Substitutions in a minibinder against a DUF3168 domain-containing protein

The starting design was a 92-residue minibinder directed at a DUF3168 domain-containing protein from a marine sediment metagenome. All structures, and every judgment that binding rose, fell or held steady, came from computation rather than measurement.

Target sequence: MKTTFDINDIFYPMLNTALVLGKLDGGRIYRNKKPLNSELQDIVIIPLSNYNGDEIINDATFMVNCYCKNFNNGTPDIAKLRLIAEAVIKKIEEYNNTSNYYVFNIVNQILLNDVDQKSMSYINLRVSCFIEK

Starting binder sequence: SKKEELAAAFIKMVAEAQGKEYEVEATVIDDDDDDDDENILTFIAEAKFGDKTQRVKFVYDEKTKLAIIWLLDEKDNKELLSLEALARLLNQ

Backbone model:
């Protein structure tokens, strides 16, 4: 049986690379929660479920939140948010091309204003994980 | 339509992230994406949940599957969707 924590040990190092960190402009990648009141371009990985059915395939769902400060007029900096999300997606695609066990798929993305800090917005990527063998 | 199904699905997904299940319907009111990038859908829809309605501007990138949803007031001022904004609408 595999848990969300086992899969998170693969997914976090996959993203914690120079390609992704280079887009964060001093921000970091966090598990579950970023520092309170951070206005940095952080990434937060949030595991939602770890499905362990009777079948060979384990399914898990993660959210990846890519944060960026809004412009002064309160509008989201979509171009910067997209650059961060694209770096994340690129690492996922690279992993899938070389992996022979886990496959990570982007299900969808949505741009949201942050509840806790109205000056921030984030792209929420929904990521599913399958075990091929 | 496809646009109506997308708008309803994304709004439902955000509502369900708050732990509530909602039946959401959407009706396209203004479909103005014929001059845009062929991968970008842009339209205004009226989202309906129960007795309540909310006009939204939906921008969807089919290549990346990225949705951007703006809540519109009666003067067409835009507010980016958030968990708080949707919760406020659902609890009116």
């Amino acid at each position: 049986m595999k848990t969300t924590f086992d899969i998170n040990d693969i997914f976090y190092p996959m993203l914690n690379t120079a390609l992704v960190l280079g887009k964060l402009d001093g921000g970091r990648i966090y598990r579950n929660k970023k520092p309170l009141n951070s206005e940095l371009q952080d990434i937060v990985i949030i595991p939602l479920s770890n499905y362990n059915g009777d079948e060979i395939i384990n399914d898990a769902t993660f959210m990846v939140n890519c944060y960026c400060k809004n412009f002064n007029n309160g509008t989201p900096d979509i171009a910067k948010l997209r650059l961060i999300a694209e770096a994340v997606i690129k690492k996922i695609e690279e992993y899938n091309n070389t992996s022979n066990y886990y496959v990570f798929n982007i299900v969808n993305q949505i741009l949201l204003n942050d509840v806790d800090q109205k000056s921030m917005s984030y792209i929420n990527l929904r990521v599913s994980c399958f075990i091929e063998k | 339509s496809k646009k109506e199904e997308l708008a309803a699905a994304f709004i439902k997904m955000v509502a369900e992230a708050q732990g509530k299940e909602y039946e959401v319907e959407a009706t396209v009111i203004d479909d103005d994406d014929d001059d845009d990038d062929e991968n970008i859908l842009t339209f205004i829809a009226e989202a309906k949940f129960g007795d309540k309605t909310q006009r939204v501007k939906f921008v969807y990138d089919e290549k990346t599957k990225l949705a951007i949803i703006w809540l519109l007031d009666e003067k067409d001022n835009k507010e980016l969707l958030s968990l708080e904004a949707l919760a406020r609408l659902l609890n009116q």

The binder's fourth strand lay along a target strand, with Lys65 and Ala67 hydrogen-bonded through the backbone to target Gln109 and Leu111. Binder Leu81 made a similar bond to target Asn113. Binder Leu66, Ile68, Trp70 and Leu80 covered a surface that included target Pro76, Ile78, Leu111 and Ile123, while Phe10 and Met13 of the first helix rested near target Asn108. Salt bridges joined binder Asp61 to target Arg82 and binder Glu84 to target Lys118. Each step altered the binder and was compared with the parent sequence, the best design up to that point.

Step 1. When alanine 67 to leucine and leucine 83 to alanine were introduced, predicted binding weakened greatly. Leu67, in the fourth strand, kept its backbone bonds and reached target Ile110, but binder Phe10 and Leu66 lost that residue, suggesting crowding. In the second helix, Ala83 gave up a faint contact with target Tyr122. Either substitution could have been responsible, and neither was kept.

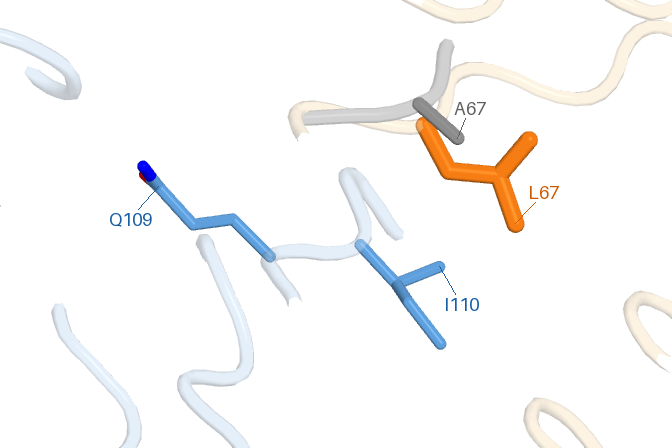
Alanine 67 to leucine beside target Gln109 and Ile110, with the old side chain gray, the new one orange and target residues blue. These views use one predicted model apiece and draw its polar contacts as dashes; the text goes by what most predictions agree on, which may be fewer bonds.

Step 2. Valine 14 to asparagine with leucine 81 to isoleucine rendered the binder far less sticky in the prediction. Val14, in the first helix, had grazed target Ile110 and Leu112, and Leu81, in a loop, had rested on Leu112. The variant could not be placed reliably. A polar amide may have suited this oily patch poorly, though the isoleucine could also have been at fault.

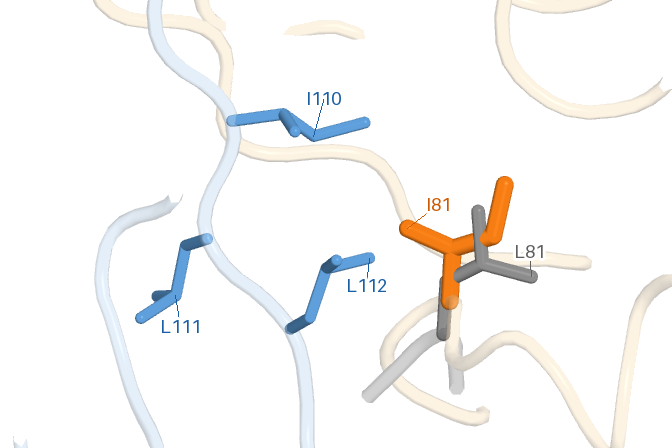
Leucine 81 to isoleucine near target Ile110, Leu111 and Leu112.

Step 3. For leucine 81 to tyrosine alone, the predicted outlook was strongly negative. No dependable binding arrangement emerged. Leucine had combined a contact on target Leu112 with a backbone bond to target Asn113, and a large, rigid ring may not have fitted while that bond was in place.

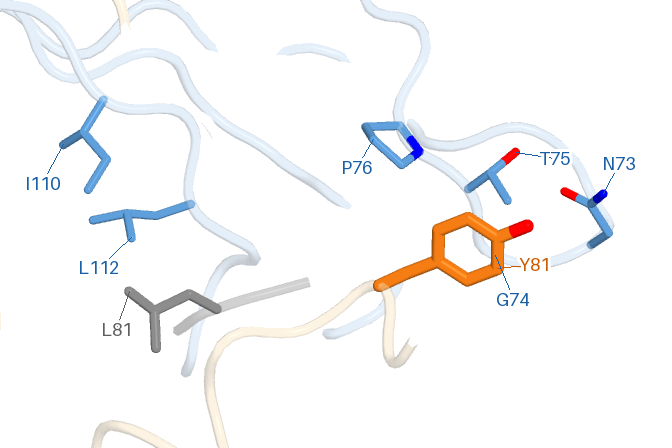
Leucine 81 to tyrosine near target Pro76, Ile110 and Leu112, with the variant laid onto the earlier design's pose.

Step 4. The substitutions were isoleucine 69 to glutamine and glutamate 84 to leucine, and the modelled hold became much looser. Ile69, in the fourth strand, had brushed target Ile110. Glu84, in the second helix, had touched target Val115 and paired with Lys118, a salt bridge leucine cannot make. Without a trustworthy model of the complex, the two effects could not be separated.

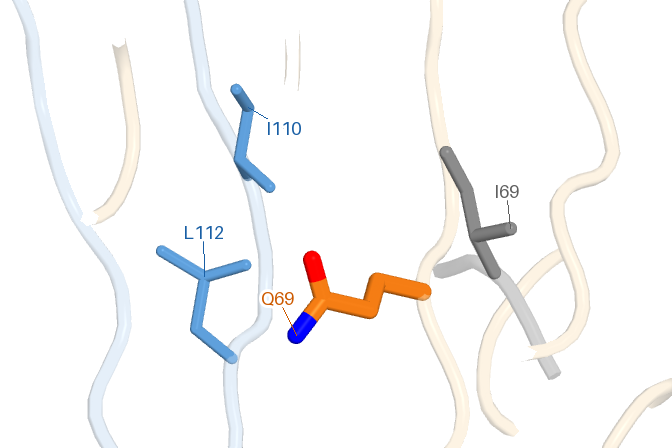
Isoleucine 69 to glutamine near target Ile110 and Leu112.

Step 5. Leucine 66 was changed to phenylalanine, and the computed outcome was an improvement. The ring retained target Arg82, Gln109 and Ile123 and exchanged Ile110 for Leu111. Binder Ile69 settled against target Ile110, while Leu80 left target Pro76. A broad, flat side chain probably filled the space between the target's strand and helix more completely. This variant became the parent sequence.

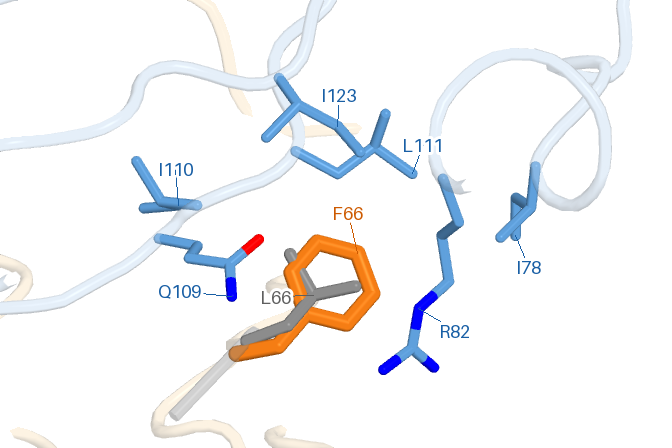
Leucine 66 to phenylalanine among target Ile78, Arg82, Gln109, Leu111 and Ile123.

Step 6. With phenylalanine 66 to leucine and leucine 80 to proline, binding was predicted to weaken sharply. Leu80, in the fifth strand, had lain against target Leu111, Leu112 and Asn113, and the variant had no credible position on the target. Since the starting design had docked with Leu66, proline was the likely cause, perhaps because its constrained backbone distorted the strand.

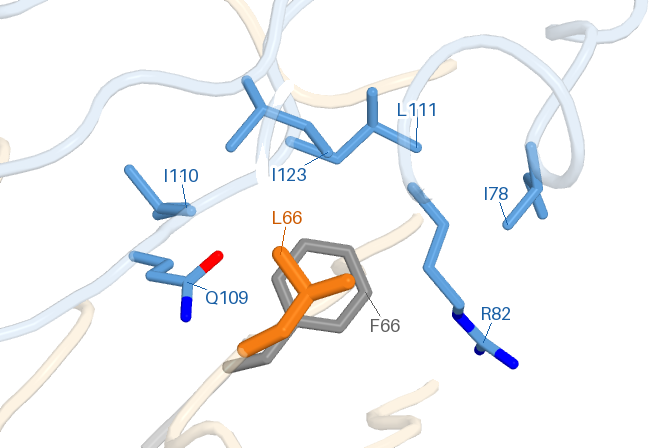
Phenylalanine 66 to leucine among target Ile78, Arg82, Leu111 and Ile123.

Step 7. Phenylalanine 66 to arginine and leucine 81 to arginine left the binder much less sticky by prediction. No reliable complex was found. Both substitutions put positive charge where hydrophobic side chains had met the target, and Arg66 would have faced target Arg82. Repulsion and the cost of burying charge were plausible explanations.

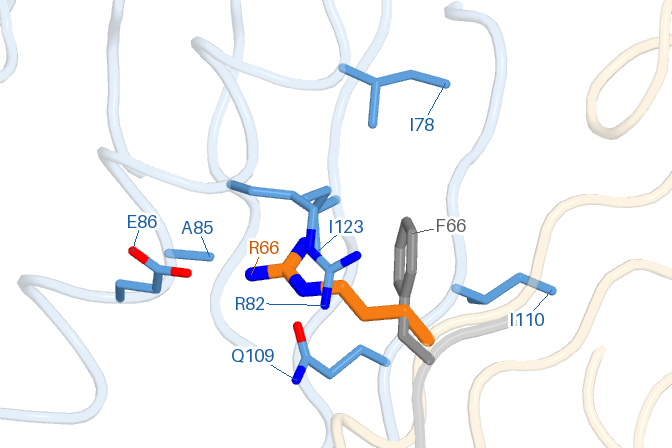
Phenylalanine 66 to arginine near target Ile78, Arg82 and Glu86, with the variant laid onto the earlier design's pose.

Step 8. Phenylalanine 66 to methionine had a strongly negative outlook for predicted binding. Methionine still reached target Gln109 and Ile123 but lost Arg82 and Leu111. Hydrophobicity alone was evidently insufficient: a slender, flexible chain seemed unable to cover what the ring had covered.

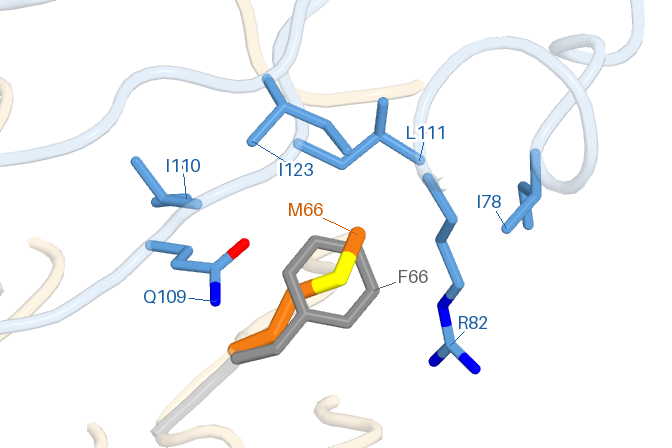
Phenylalanine 66 to methionine among target Arg82, Gln109, Leu111 and Ile123.

Step 9. The substitution was leucine 81 to valine, and the predicted grip was far looser. The backbone bond to target Asn113 survived, but the shorter side chain no longer reached target Leu112. Together with the tyrosine result, this suggested a need for leucine's particular length and shape.

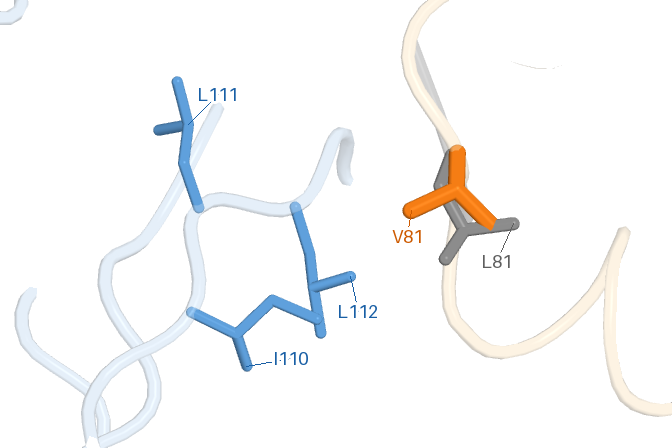
Leucine 81 to valine near target Ile110, Leu111 and Leu112.

Step 10. Methionine 13 was changed to asparagine and glutamate 62 to lysine, and predicted binding improved. In the first helix, Met13 had by now touched target Asn108 and Arg126, and Asn13 kept only Arg126. Loop position 62 had no lasting target contact before or after, while binder Phe66 gained target Ile110. These contacts did not clearly explain the gain or assign it to either substitution. Both entered the parent sequence.

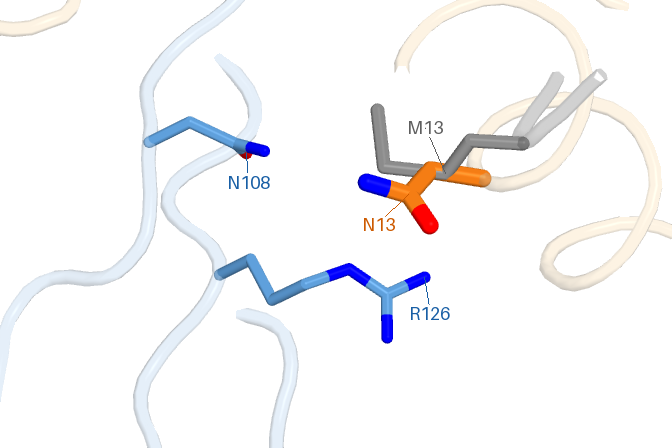
Methionine 13 to asparagine near target Asn108 and Arg126.

Step 11. Once leucine 80 to tyrosine and glutamate 84 to valine were introduced, expected binding fell steeply. Leu80 had rested on target Leu111 and Asn113, and Glu84 on target Val115, close to the like charge of Asp116. Although valine removed that potential repulsion, the variant could not be docked convincingly. The tyrosine's bulk or the loss of glutamate may have been responsible.

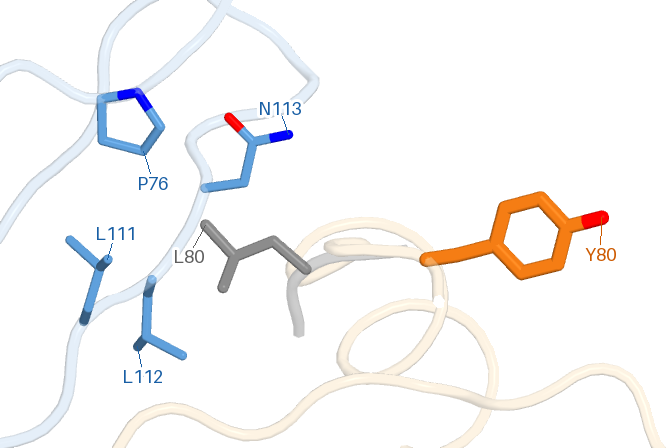
Leucine 80 to tyrosine near target Pro76, Leu111 and Asn113, with the variant laid onto the earlier design's pose.

Step 12. Alanine 9 to glutamate with alanine 17 to valine made the binder about as sticky as before in the prediction. Both lay in the first helix. Position 9 stayed clear of the target, and Val17 touched target Met63 as alanine had, so the added bulk found no new partner. The parent sequence was retained.

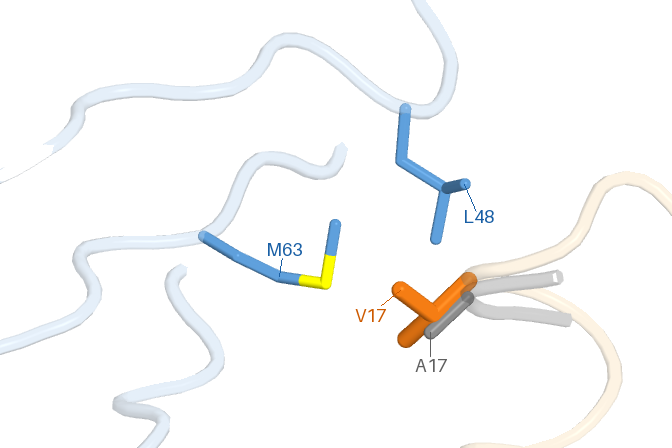
Alanine 17 to valine near target Leu48 and Met63.

Step 13. For alanine 9 to glutamate with phenylalanine 10 to leucine, the computed outlook was positive. Glu9 only skimmed target Val107, and Leu10 kept the ring's contacts with target Asn108 and Ile110. Binder Lys65 left target Asn108 and hydrogen-bonded to the backbone of Ile106, while Phe66 traded target Ile110 for Ile78. The smaller leucine may have let the interface settle, although it was never tested alone. Both substitutions joined the parent sequence.

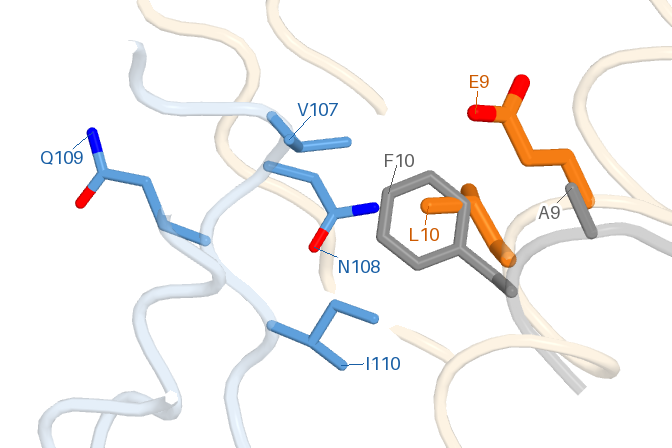
Phenylalanine 10 to leucine and alanine 9 to glutamate beside target Val107, Asn108 and Ile110.

Step 14. The substitution was phenylalanine 66 to glutamate, and the modelled hold loosened greatly. Glu66 formed a salt bridge with target Arg82, but binder Asp61 lost its own bridge to that residue. Contacts with target Ile78, Leu111 and Ile123 also vanished. In effect, one ion pair replaced another at the price of hydrophobic packing.

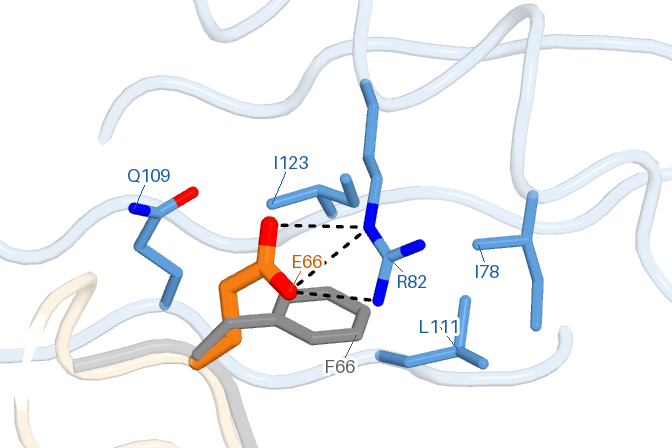
Phenylalanine 66 to glutamate among target Ile78, Arg82, Leu111 and Ile123.

Step 15. Asparagine 13 and glutamate 84 were each changed to methionine, and the predicted outcome was a large decline. Met13 added target Asn108 and Ile110 to its Arg126 contact, and Met84 moved from target Val115 to Asn113 and Lys118. Meanwhile binder Phe66 lost target Ile78 and Arg82, and the Asp61 salt bridge broke. The new contacts apparently did not compensate for these losses.

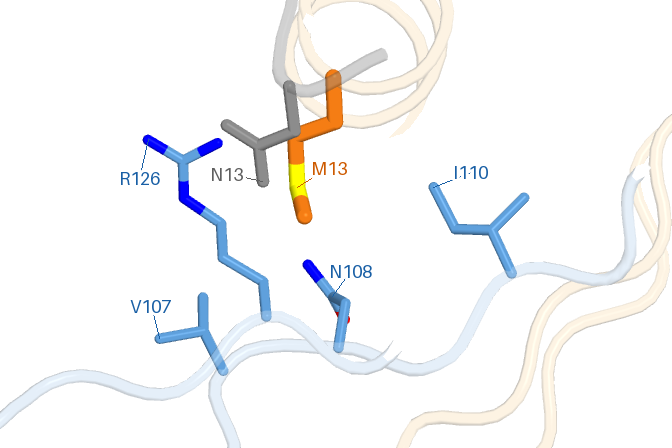
Asparagine 13 to methionine near target Asn108, Ile110 and Arg126.

Step 16. When leucine 81 to tyrosine was introduced into this later parent sequence, predicted binding again weakened greatly. The binder shifted, and Tyr81 lay against target Pro76, losing both Leu112 and the backbone bond to Asn113. Despite a new hydrogen bond from binder Asn13 to target Arg126, the Asp61 salt bridge and Phe66's contact with target Ile78 disappeared. The ring seemed to fit only by displacing the binder.

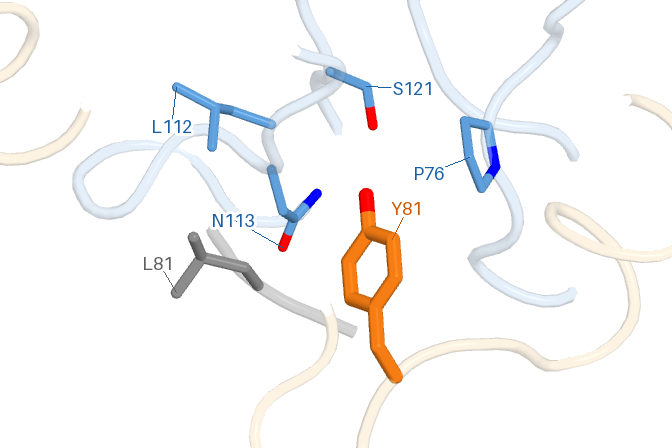
Leucine 81 to tyrosine near target Pro76, Leu112 and Asn113, with the old binder laid onto the new pose.

Step 17. Asparagine 13 to methionine with alanine 17 to isoleucine left predicted stickiness about unchanged. Met13 touched target Val107 and Arg126, also forming a backbone hydrogen bond with the latter, and Ile17 stayed on target Met63. Binder Leu10 lost target Asn108 as Lys65 gained it. Methionine's acceptability here cast suspicion on Met84 in step 15. Neither substitution was adopted.

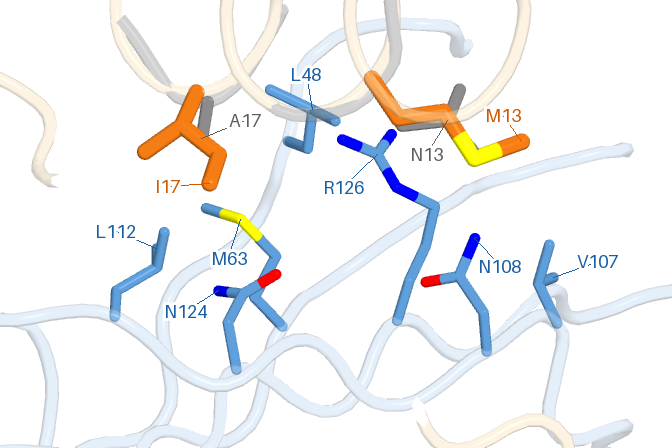
Asparagine 13 to methionine and alanine 17 to isoleucine near target Met63, Val107 and Arg126.

Step 18. Lysine 65 to arginine had a roughly neutral predicted outlook. Arg65 preserved the backbone pairing with target Gln109 but lost the hydrogen bond to the backbone of target Ile106, which therefore seemed dispensable. Lysine was retained.

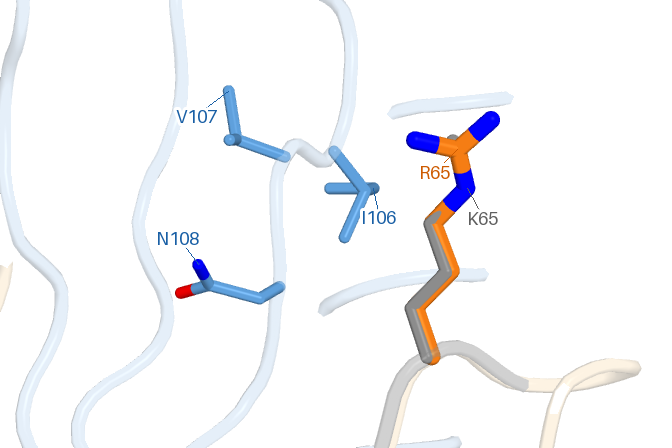
Lysine 65 to arginine near target Ile106, Val107 and Asn108.

Step 19. The substitutions were alanine 17 to phenylalanine and alanine 67 to glutamine, and the expected hold was looser. Phe17 reached target Asn124 as well as Met63, and Gln67 kept its backbone bonds while touching target Ile110. However, binder Leu10 lost target Asn108 and Ile110, and Asn13 lost target Arg126. Either larger side chain could have lifted the first helix, although the resemblance to step 1 suggested crowding at position 67.

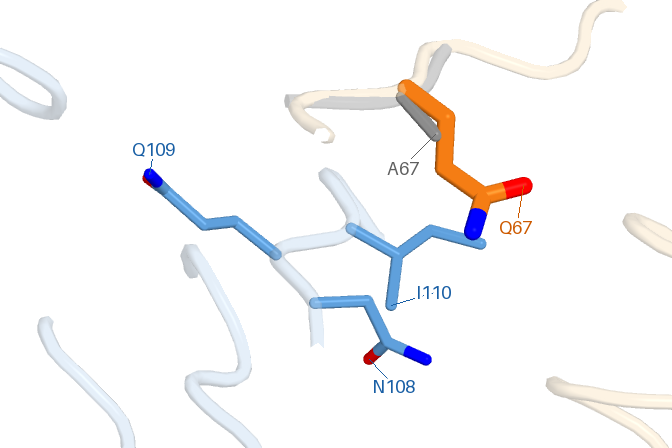
Alanine 67 to glutamine beside target Asn108, Gln109 and Ile110.

The best design overall came from step 13 and was predicted to bind far better than the start, with a confidently modelled interface. It carried alanine 9 to glutamate, phenylalanine 10 to leucine, methionine 13 to asparagine, glutamate 62 to lysine and leucine 66 to phenylalanine.

Final binder sequence: SKKEELAAELIKNVAEAQGKEYEVEATVIDDDDDDDDENILTFIAEAKFGDKTQRVKFVYDKKTKFAIIWLLDEKDNKELLSLEALARLLNQ

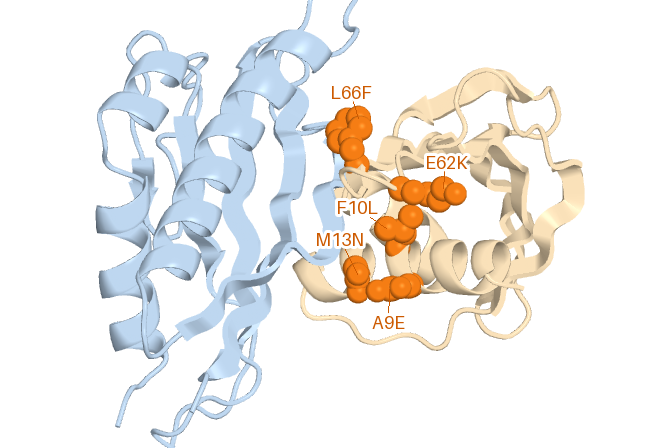
The whole final complex, with the target pale blue, the binder pale orange and side chains that differ from the start shown as orange spheres.

The predictions favored a binder that paired its backbone with target Gln109, Leu111 and Asn113 through positions 65, 67 and 81, supported by closely fitted hydrophobic side chains. Position 66 did best with phenylalanine against target Ile78, Arg82, Gln109, Leu111 and Ile123, and poorly with methionine or glutamate. Position 81 favored leucine on target Leu112 over shorter valine or bulkier tyrosine. Binder Leu10, Val14 and Ile69 covered target Ile110, while Asp61 and Glu16 formed salt bridges with target Arg82 and Arg126.

Binder position 65 accepted lysine or arginine and, in paired substitutions, position 13 accepted asparagine or methionine and position 17 a small or medium aliphatic residue. Less certainly, because each was altered only alongside another position, the predictions favored keeping Ala67 small, Leu80 a leucine and Glu84 a glutamate. Above all, they argued against gaining a contact at the expense of the packing around positions 10, 66 and 81.